# Minibinder variants against RirA

The binder covers a patch of the iron-responsive transcriptional regulator RirA where helices meet short strands and loops. Leucine and phenylalanine side chains lie there among charged and polar ones.

Target sequence: MRLTRQTNYAIRMLMYCAANDGKLSRIPEIARAYNVSELFLFKILQPLVEHGLVETVRGRNGGVRLGRASQDISLFDVVRVTEENFSMAECFENDASECPLVDSCGLNAALREALNAFFAVLMKYSIADLVKARPNVRLLLGLDEMEAPRIAR

Starting binder, 66 residues: HESPREAARRLFEAAFYEVMERHGTNPSDEEFEREMGRVVRELARREIGDPAVLAEIERELDRMLQ

The two are predicted to dock like this:
């Protein structure tokens, strides 16, 4: 099982906004901090705005900020917005047509329990928890009046 | 007074909002990239009359669409 690159950077975008202390964050600055394209960040921004995890402010002095307090955004909240589905076995995909045990499959039940445990752990951690666990996050992201140390290739 | 780079970013953001309004779901990466490219170029050509300024803005947009 593997979380997508979009989910990884969605979590990172939310961490950036949380570390920026409620100030509006600019997409070019986030892109520089993480060394990714602005187009990629706009792709992951779409579901975050649609589901209220990020708020946008239009205009010259605009940008993005958290749509909810960082302690109220769990990792599960992000994953369920950015991941299309979770499939650990073919029988999760409703195309396990040739499995003779489909009606009472112990393997399917075990895998569902594991998936539920995975989600339960993600519900325990908030964006605020991730920011707090990383010392000097503001410095690493260049938020304390220091540009992110990125050099154009 | 707005630089071509500032204009490109503003138009890119405007295109994002227009694409977002049209999609109630997460489009594929290819669909999103195509729609962003189509909409932002349309907005630029509608707003910018000077061909030299438009060309400069379109170069910035092309960089952002990569």

All structures and binding outcomes here are computational predictions, not measurements. Each variant is compared with the parent sequence, the best design so far, and its mutations are carried forward only where stated. Residues belong to the binder unless marked as the target's.

## Y to P at position 17

How does binding shift, if at all, with this proline in helix 1?

Result: Predicted binding shifts downward. Neither design has a reliable placement on the target, so contacts cannot explain this, though proline may disrupt the helix.

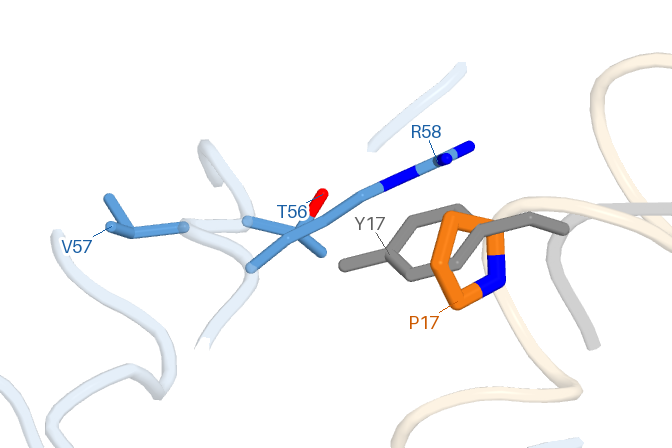
Y to P at position 17 near target T56 and R58, with the old side chain gray, the new one orange and target residues blue. These views use one predicted model apiece and draw its polar contacts as dashes; a bond that most other predictions lack is treated as absent in the text.

## F to E at position 12

What would you expect from exchanging this helix 1 ring for an acid?

Result: Expect weaker binding. The binder's placement remains uncertain, but position 12 may prefer a nonpolar side chain.

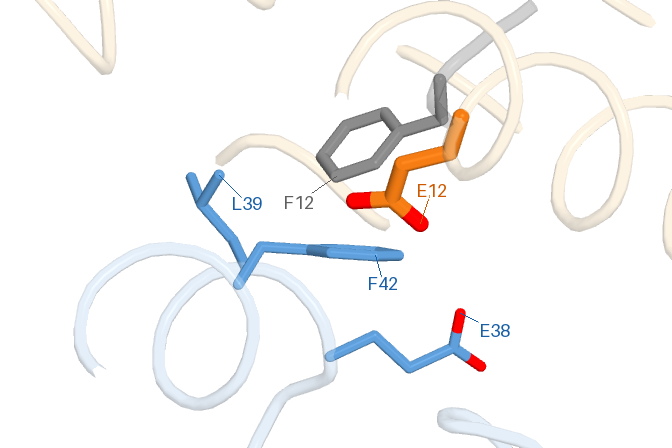
F to E at position 12, with target E38, L39 and F42.

## F to I at position 16 and Y to P at position 17

Is complex formation favoured or disfavoured by these neighbouring mutations?

Result: Disfavoured, in the prediction. There are no dependable contacts to compare. Proline already hurts by itself, so the isoleucine's share is unknown.

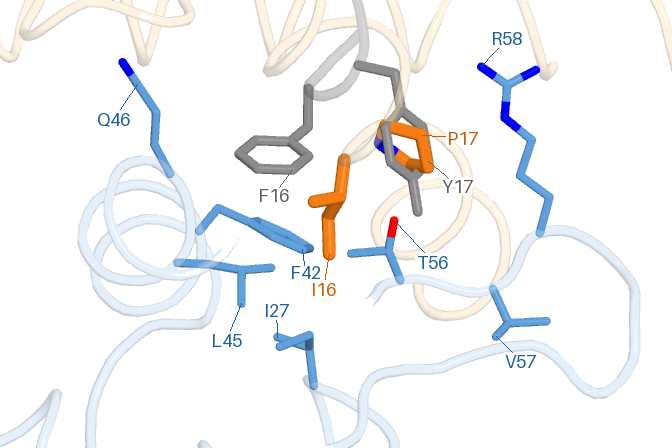
F to I at position 16 and Y to P at position 17, with target F42, L45, Q46 and R58.

## M to Y at position 20 and F to Q at position 32

Are these mutations in helices 1 and 2 tolerated without loss of affinity?

Result: No, predicted affinity falls. One adds a ring and the other removes one, but without a settled complex the cause stays open.

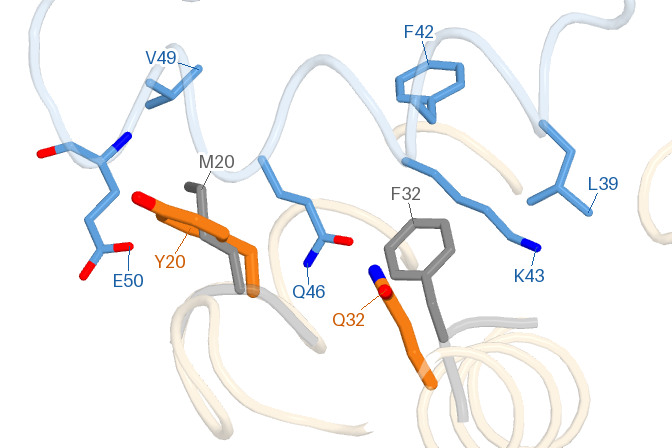
M to Y at position 20 and F to Q at position 32, with target F42, K43, Q46 and V49.

## F to D at position 12 and F to Y at position 32

Which way, if either, does binding move when both phenylalanines are replaced?

Result: Modelled binding moves downward. The placement is again unresolved. An acid at position 12 may be costly, as before, but the tyrosine could also contribute.

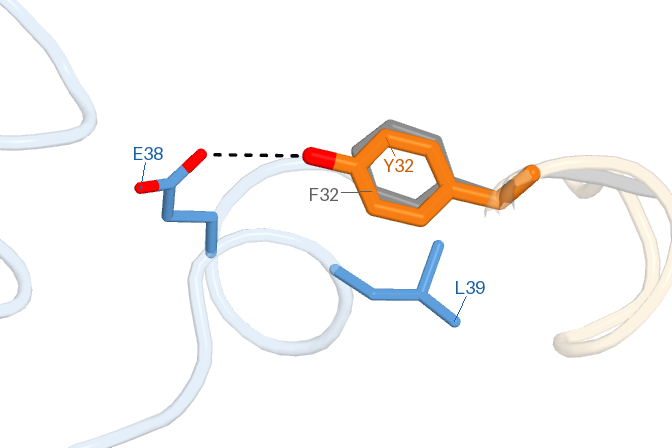
F to Y at position 32, with the old binder laid onto the new pose beside target E38 and L39.

## F to G at position 32

What would you expect from glycine in helix 2?

Result: Expect weaker binding, most likely. No trustworthy contacts are available, although glycine removes a large nonpolar surface and tends to loosen helices.

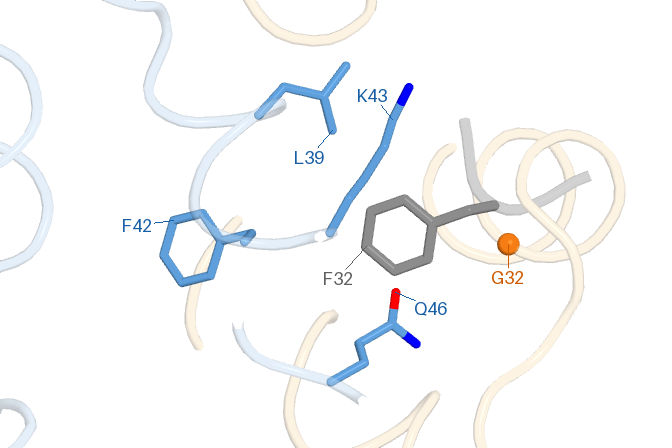
F to G at position 32, with target L39, F42, K43 and Q46.

## R to E at position 9 and F to M at position 12

Does this pair in helix 1 favour or disfavour complex formation?

Result: It strongly favours the predicted complex, and this variant becomes the parent sequence. The binder now takes up a well-defined position. E9 lies against target P28 and forms a salt bridge with target R32, despite the like charge of target E38 nearby. M12 rests on target F42.

Reversing the charge plausibly turns repulsion from target R32 into attraction, while flexible methionine may fit where a rigid ring does not. Neither mutation is tested alone, so the credit belongs to the pair.

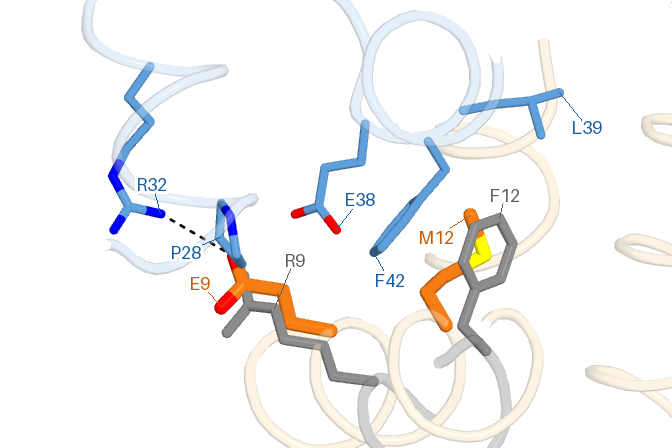
R to E at position 9 and F to M at position 12, with target P28, R32, E38 and F42.

## E to I at position 13 and F to W at position 16

Can helix 1 accept both mutations without losing affinity?

Result: No, computed affinity drops. E13 only grazes target F42 and G63, whereas I13 packs against that phenylalanine. W16 keeps the contacts of F16 with target F42, L45 and Q46, adds target V49 and hydrogen-bonds to the backbone of target F42.

Elsewhere, E9 switches its salt bridge from target R32 to target R26, and M20 leaves target V49. These rearrangements may outweigh the added contacts.

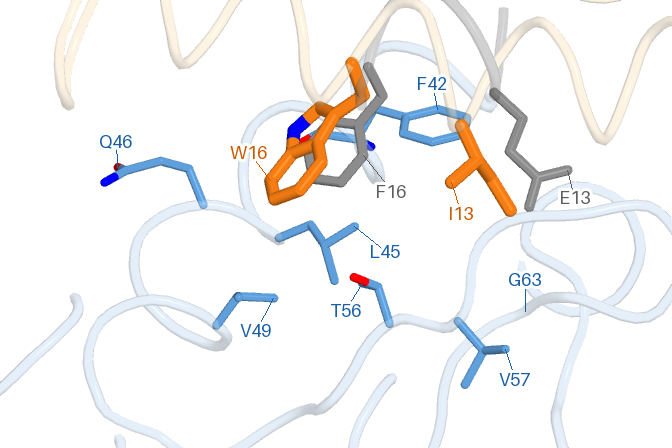
E to I at position 13 and F to W at position 16, with target F42, L45, Q46 and V49.

## P to L at position 27

How does binding respond, if at all, to this loop mutation?

Result: Predicted binding shifts upward, and L27 joins the parent sequence. P27 touches target Q46, while L27 makes no lasting contact with the target. Instead, T25 now settles against target Q46 and E50 and hydrogen-bonds to the latter. The benefit seems indirect: removing proline's backbone constraint may let the loop reposition T25.

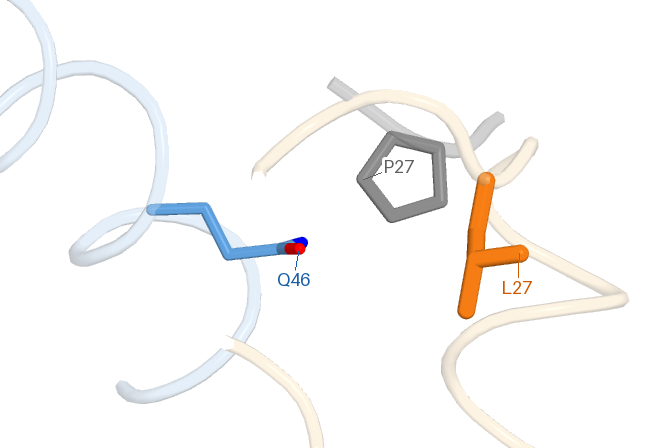
P to L at position 27, with target Q46.

## Y to K at position 17

What would you expect from lysine at this helix 1 site?

Result: Expect much weaker binding. Y17 lies across target T56 and R58, and K17 keeps only the arginine contact. M12 also loses target L39, and E13 loses the salt bridge it makes with target R26 in the parent sequence. A positive charge beside target R58 is a plausible cause.

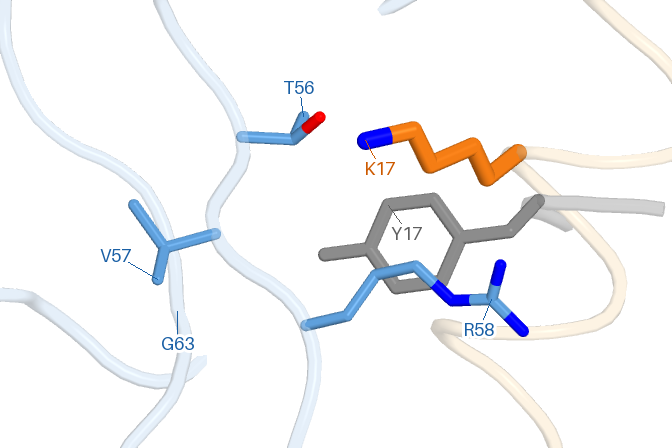
Y to K at position 17, with target T56 and R58.

## R to W at position 5 and M to I at position 64

Is the complex favoured or disfavoured by these mutations in helices 1 and 3?

Result: Disfavoured, as modelled. R5 has no consistent partner, and W5 merely brushes target R32. M64 lightly touches target S37, E38 and L39, whereas I64 presses on the glutamate alone. M12 loses target L39, but neither mutation can be singled out.

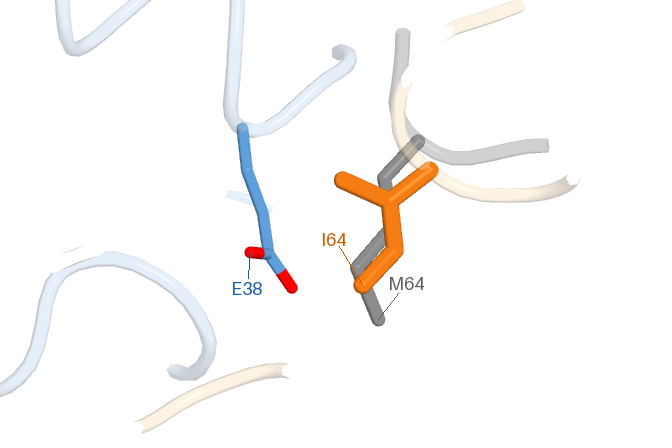
M to I at position 64, with target E38.

## F to M at position 16

Is methionine tolerated here without loss of affinity?

Result: No, predicted affinity declines. M16 keeps target F42 and L45 but misses target Q46. M12 and L65 both lose target L39, and D29 loses a hydrogen bond to target Q6. A slender chain probably covers this helical surface less fully than a flat ring.

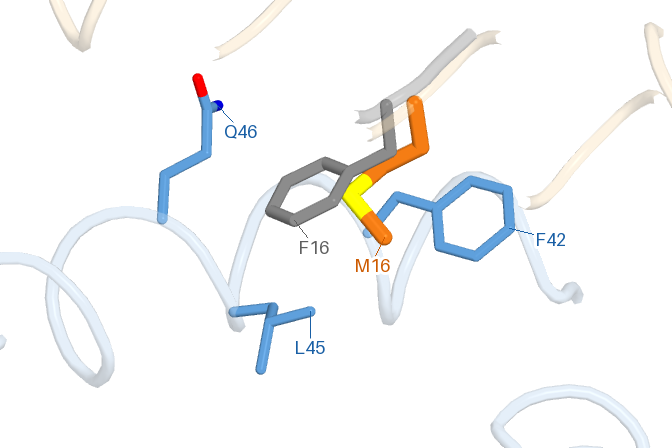
F to M at position 16, with target F42, L45 and Q46.

## F to I at position 16 and E to Y at position 21

Does binding shift with these two helix 1 mutations?

Result: It shifts sharply downward in the prediction. In the parent sequence, F16 sits on target F42, L45 and Q46, and E21 forms a salt bridge with target R58. The variant cannot be placed reliably, perhaps because it gives up both the ring at position 16 and the charge pair.

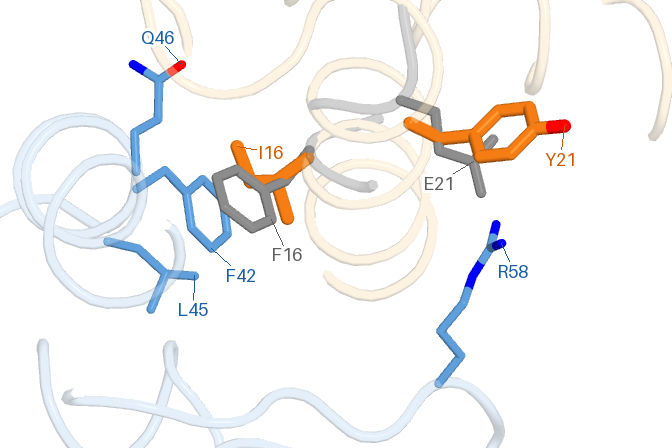
F to I at position 16 and E to Y at position 21, with target F42, L45, Q46 and R58.

## Y to Q at position 17

What would you expect if glutamine replaces this tyrosine?

Result: Expect roughly unchanged binding, and the parent sequence keeps Y17. Q17 gives up target T56 but stays against target R58 and adds a hydrogen bond to it, which may compensate. M12 loses target L39. The lysine variant shares both losses, which supports charge as its real problem.

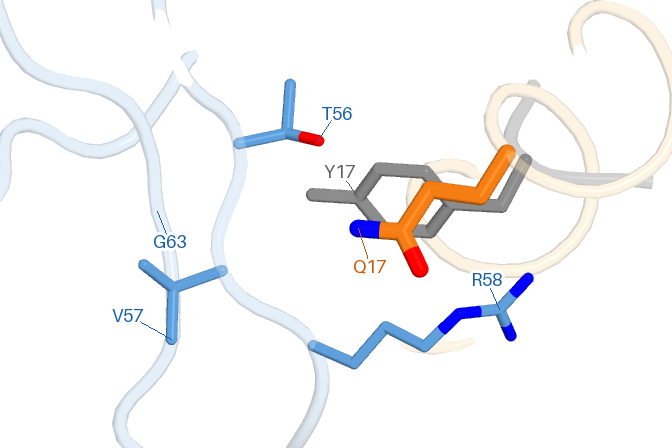
Y to Q at position 17, with target T56 and R58.

## M to Y at position 12

Does tyrosine here favour or disfavour complex formation?

Result: It strongly disfavours the computed complex. M12 nestles against target L39 and F42, whereas with Y12 the binder has no dependable placement. The ring may be too bulky or rigid for this spot.

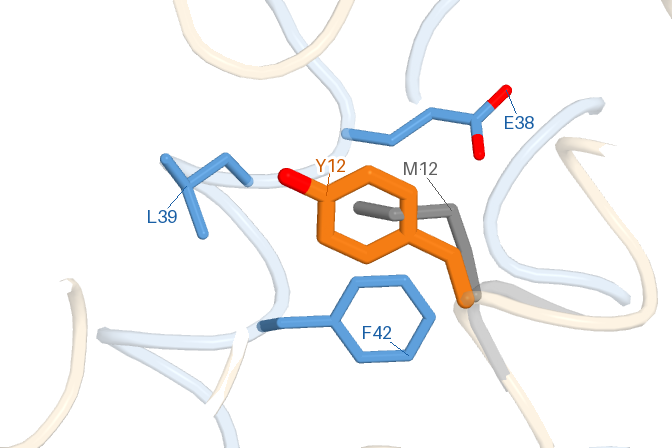
M to Y at position 12, with target E38, L39 and F42.

## E to D at position 21

Is a shorter acid tolerated without loss of affinity?

Result: Yes, and predicted affinity even improves, so D21 enters the parent sequence. Both acids form a salt bridge with target R58, leaving the gain unexplained by contacts alone. Aspartate may hold that pairing with less freedom of motion to lose.

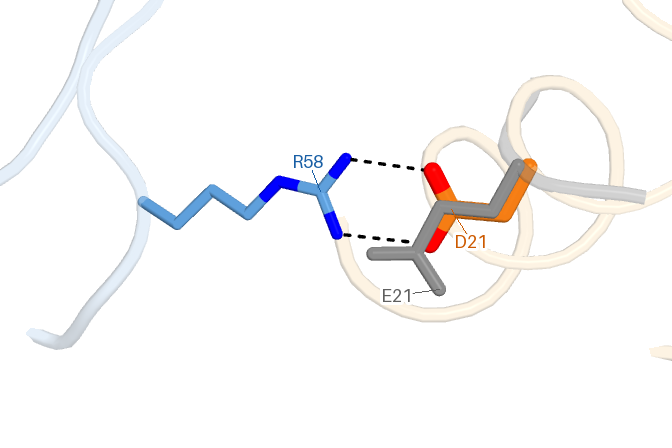
E to D at position 21, with target R58.

## D to Q at position 21

How does binding shift, if at all, with a neutral amide here?

Result: Modelled binding shifts downward. The salt bridge to target R58 disappears, and Q17 shows no counterpart here: Q21 finds no stable partner. The negative charge appears to matter at this position.

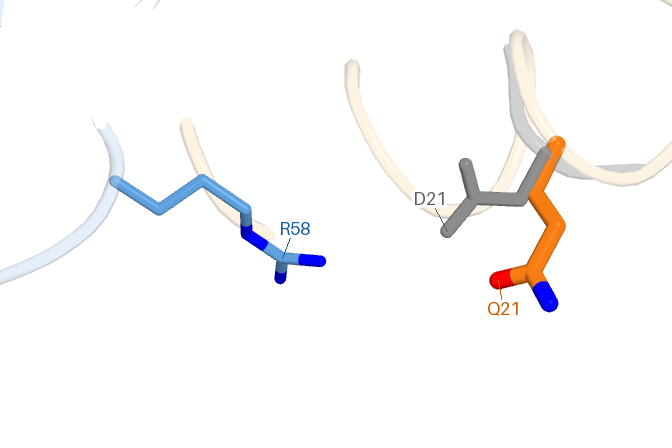
D to Q at position 21, with target R58.

## E to L at position 13 and D to P at position 21

What would you expect from replacing these two helix 1 acids?

Result: Expect far weaker binding. L13 trades a salt bridge with target R26 for contact with target T56 and G63, while P21 loses the bridge to target R58. The binder moves, separating E9 from target R32 and T25 from target Q46. New packing, including F16 against target V49, apparently cannot replace the charge pairs, and proline may also distort the helix.

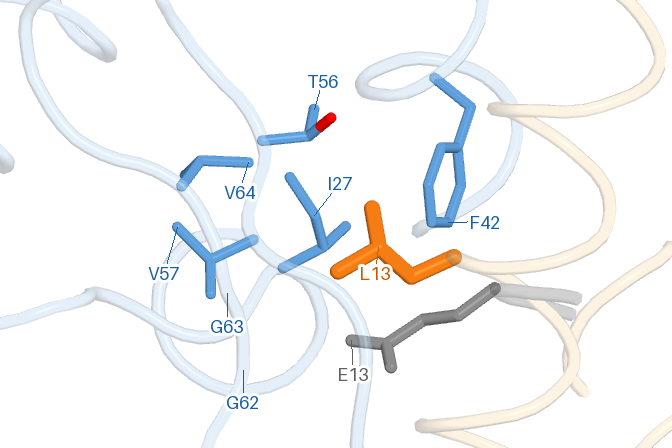
E to L at position 13, with target F42, T56 and G63.

## F to L at position 16

Is complex formation favoured or disfavoured by leucine here?

Result: Heavily disfavoured, according to the prediction. L16 retains target F42 but no longer reaches target L45 or Q46. Target L39 gains contact with binder F32 and loses binder L65. Being nonpolar seems insufficient without the ring's reach.

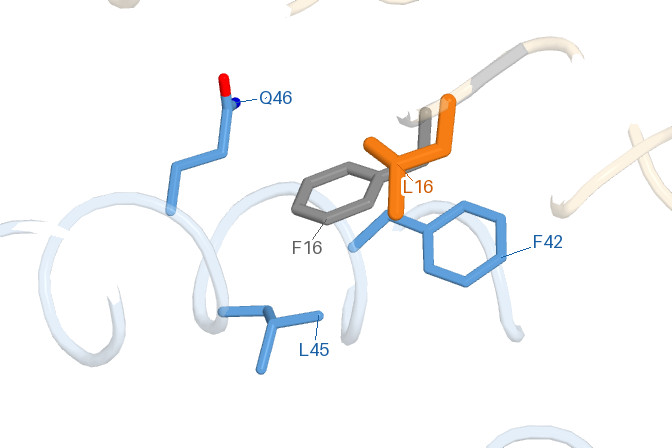
F to L at position 16, with target F42, L45 and Q46.

## The final design and what RirA wants

The best design carries R to E at position 9, F to M at position 12, E to D at position 21 and P to L at position 27. Its predicted binding is far better than the start's, with a confidently modelled interface.

Final sequence: HESPREAAERLMEAAFYEVMDRHGTNLSDEEFEREMGRVVRELARREIGDPAVLAEIERELDRMLQ

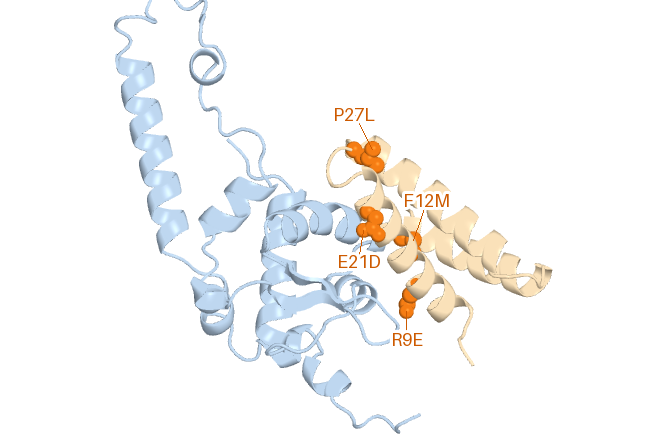
The final complex, with the target pale blue, the binder pale orange and side chains that differ from the start as orange spheres.

The predictions favour a nonpolar centre, with phenylalanine at position 16 spanning target F42, L45 and Q46, and flexible methionine at position 12 against target L39 and F42. Binder F32, M36 and L65 extend this packing, though the last two are never varied.

Around that centre, they favour acids facing the target's arginines: E9 with target R32, E13 with target R26 and D21 with target R58, where aspartate outranks glutamate. Position 17 accepts tyrosine or glutamine. Leucine is preferred to proline at position 27, apparently because T25 can then reach target E50.

The predictions argue against lysine at position 17, tyrosine or an acid at position 12, replacing F16 or F32, removing the charge at position 21, and putting proline into helix 1.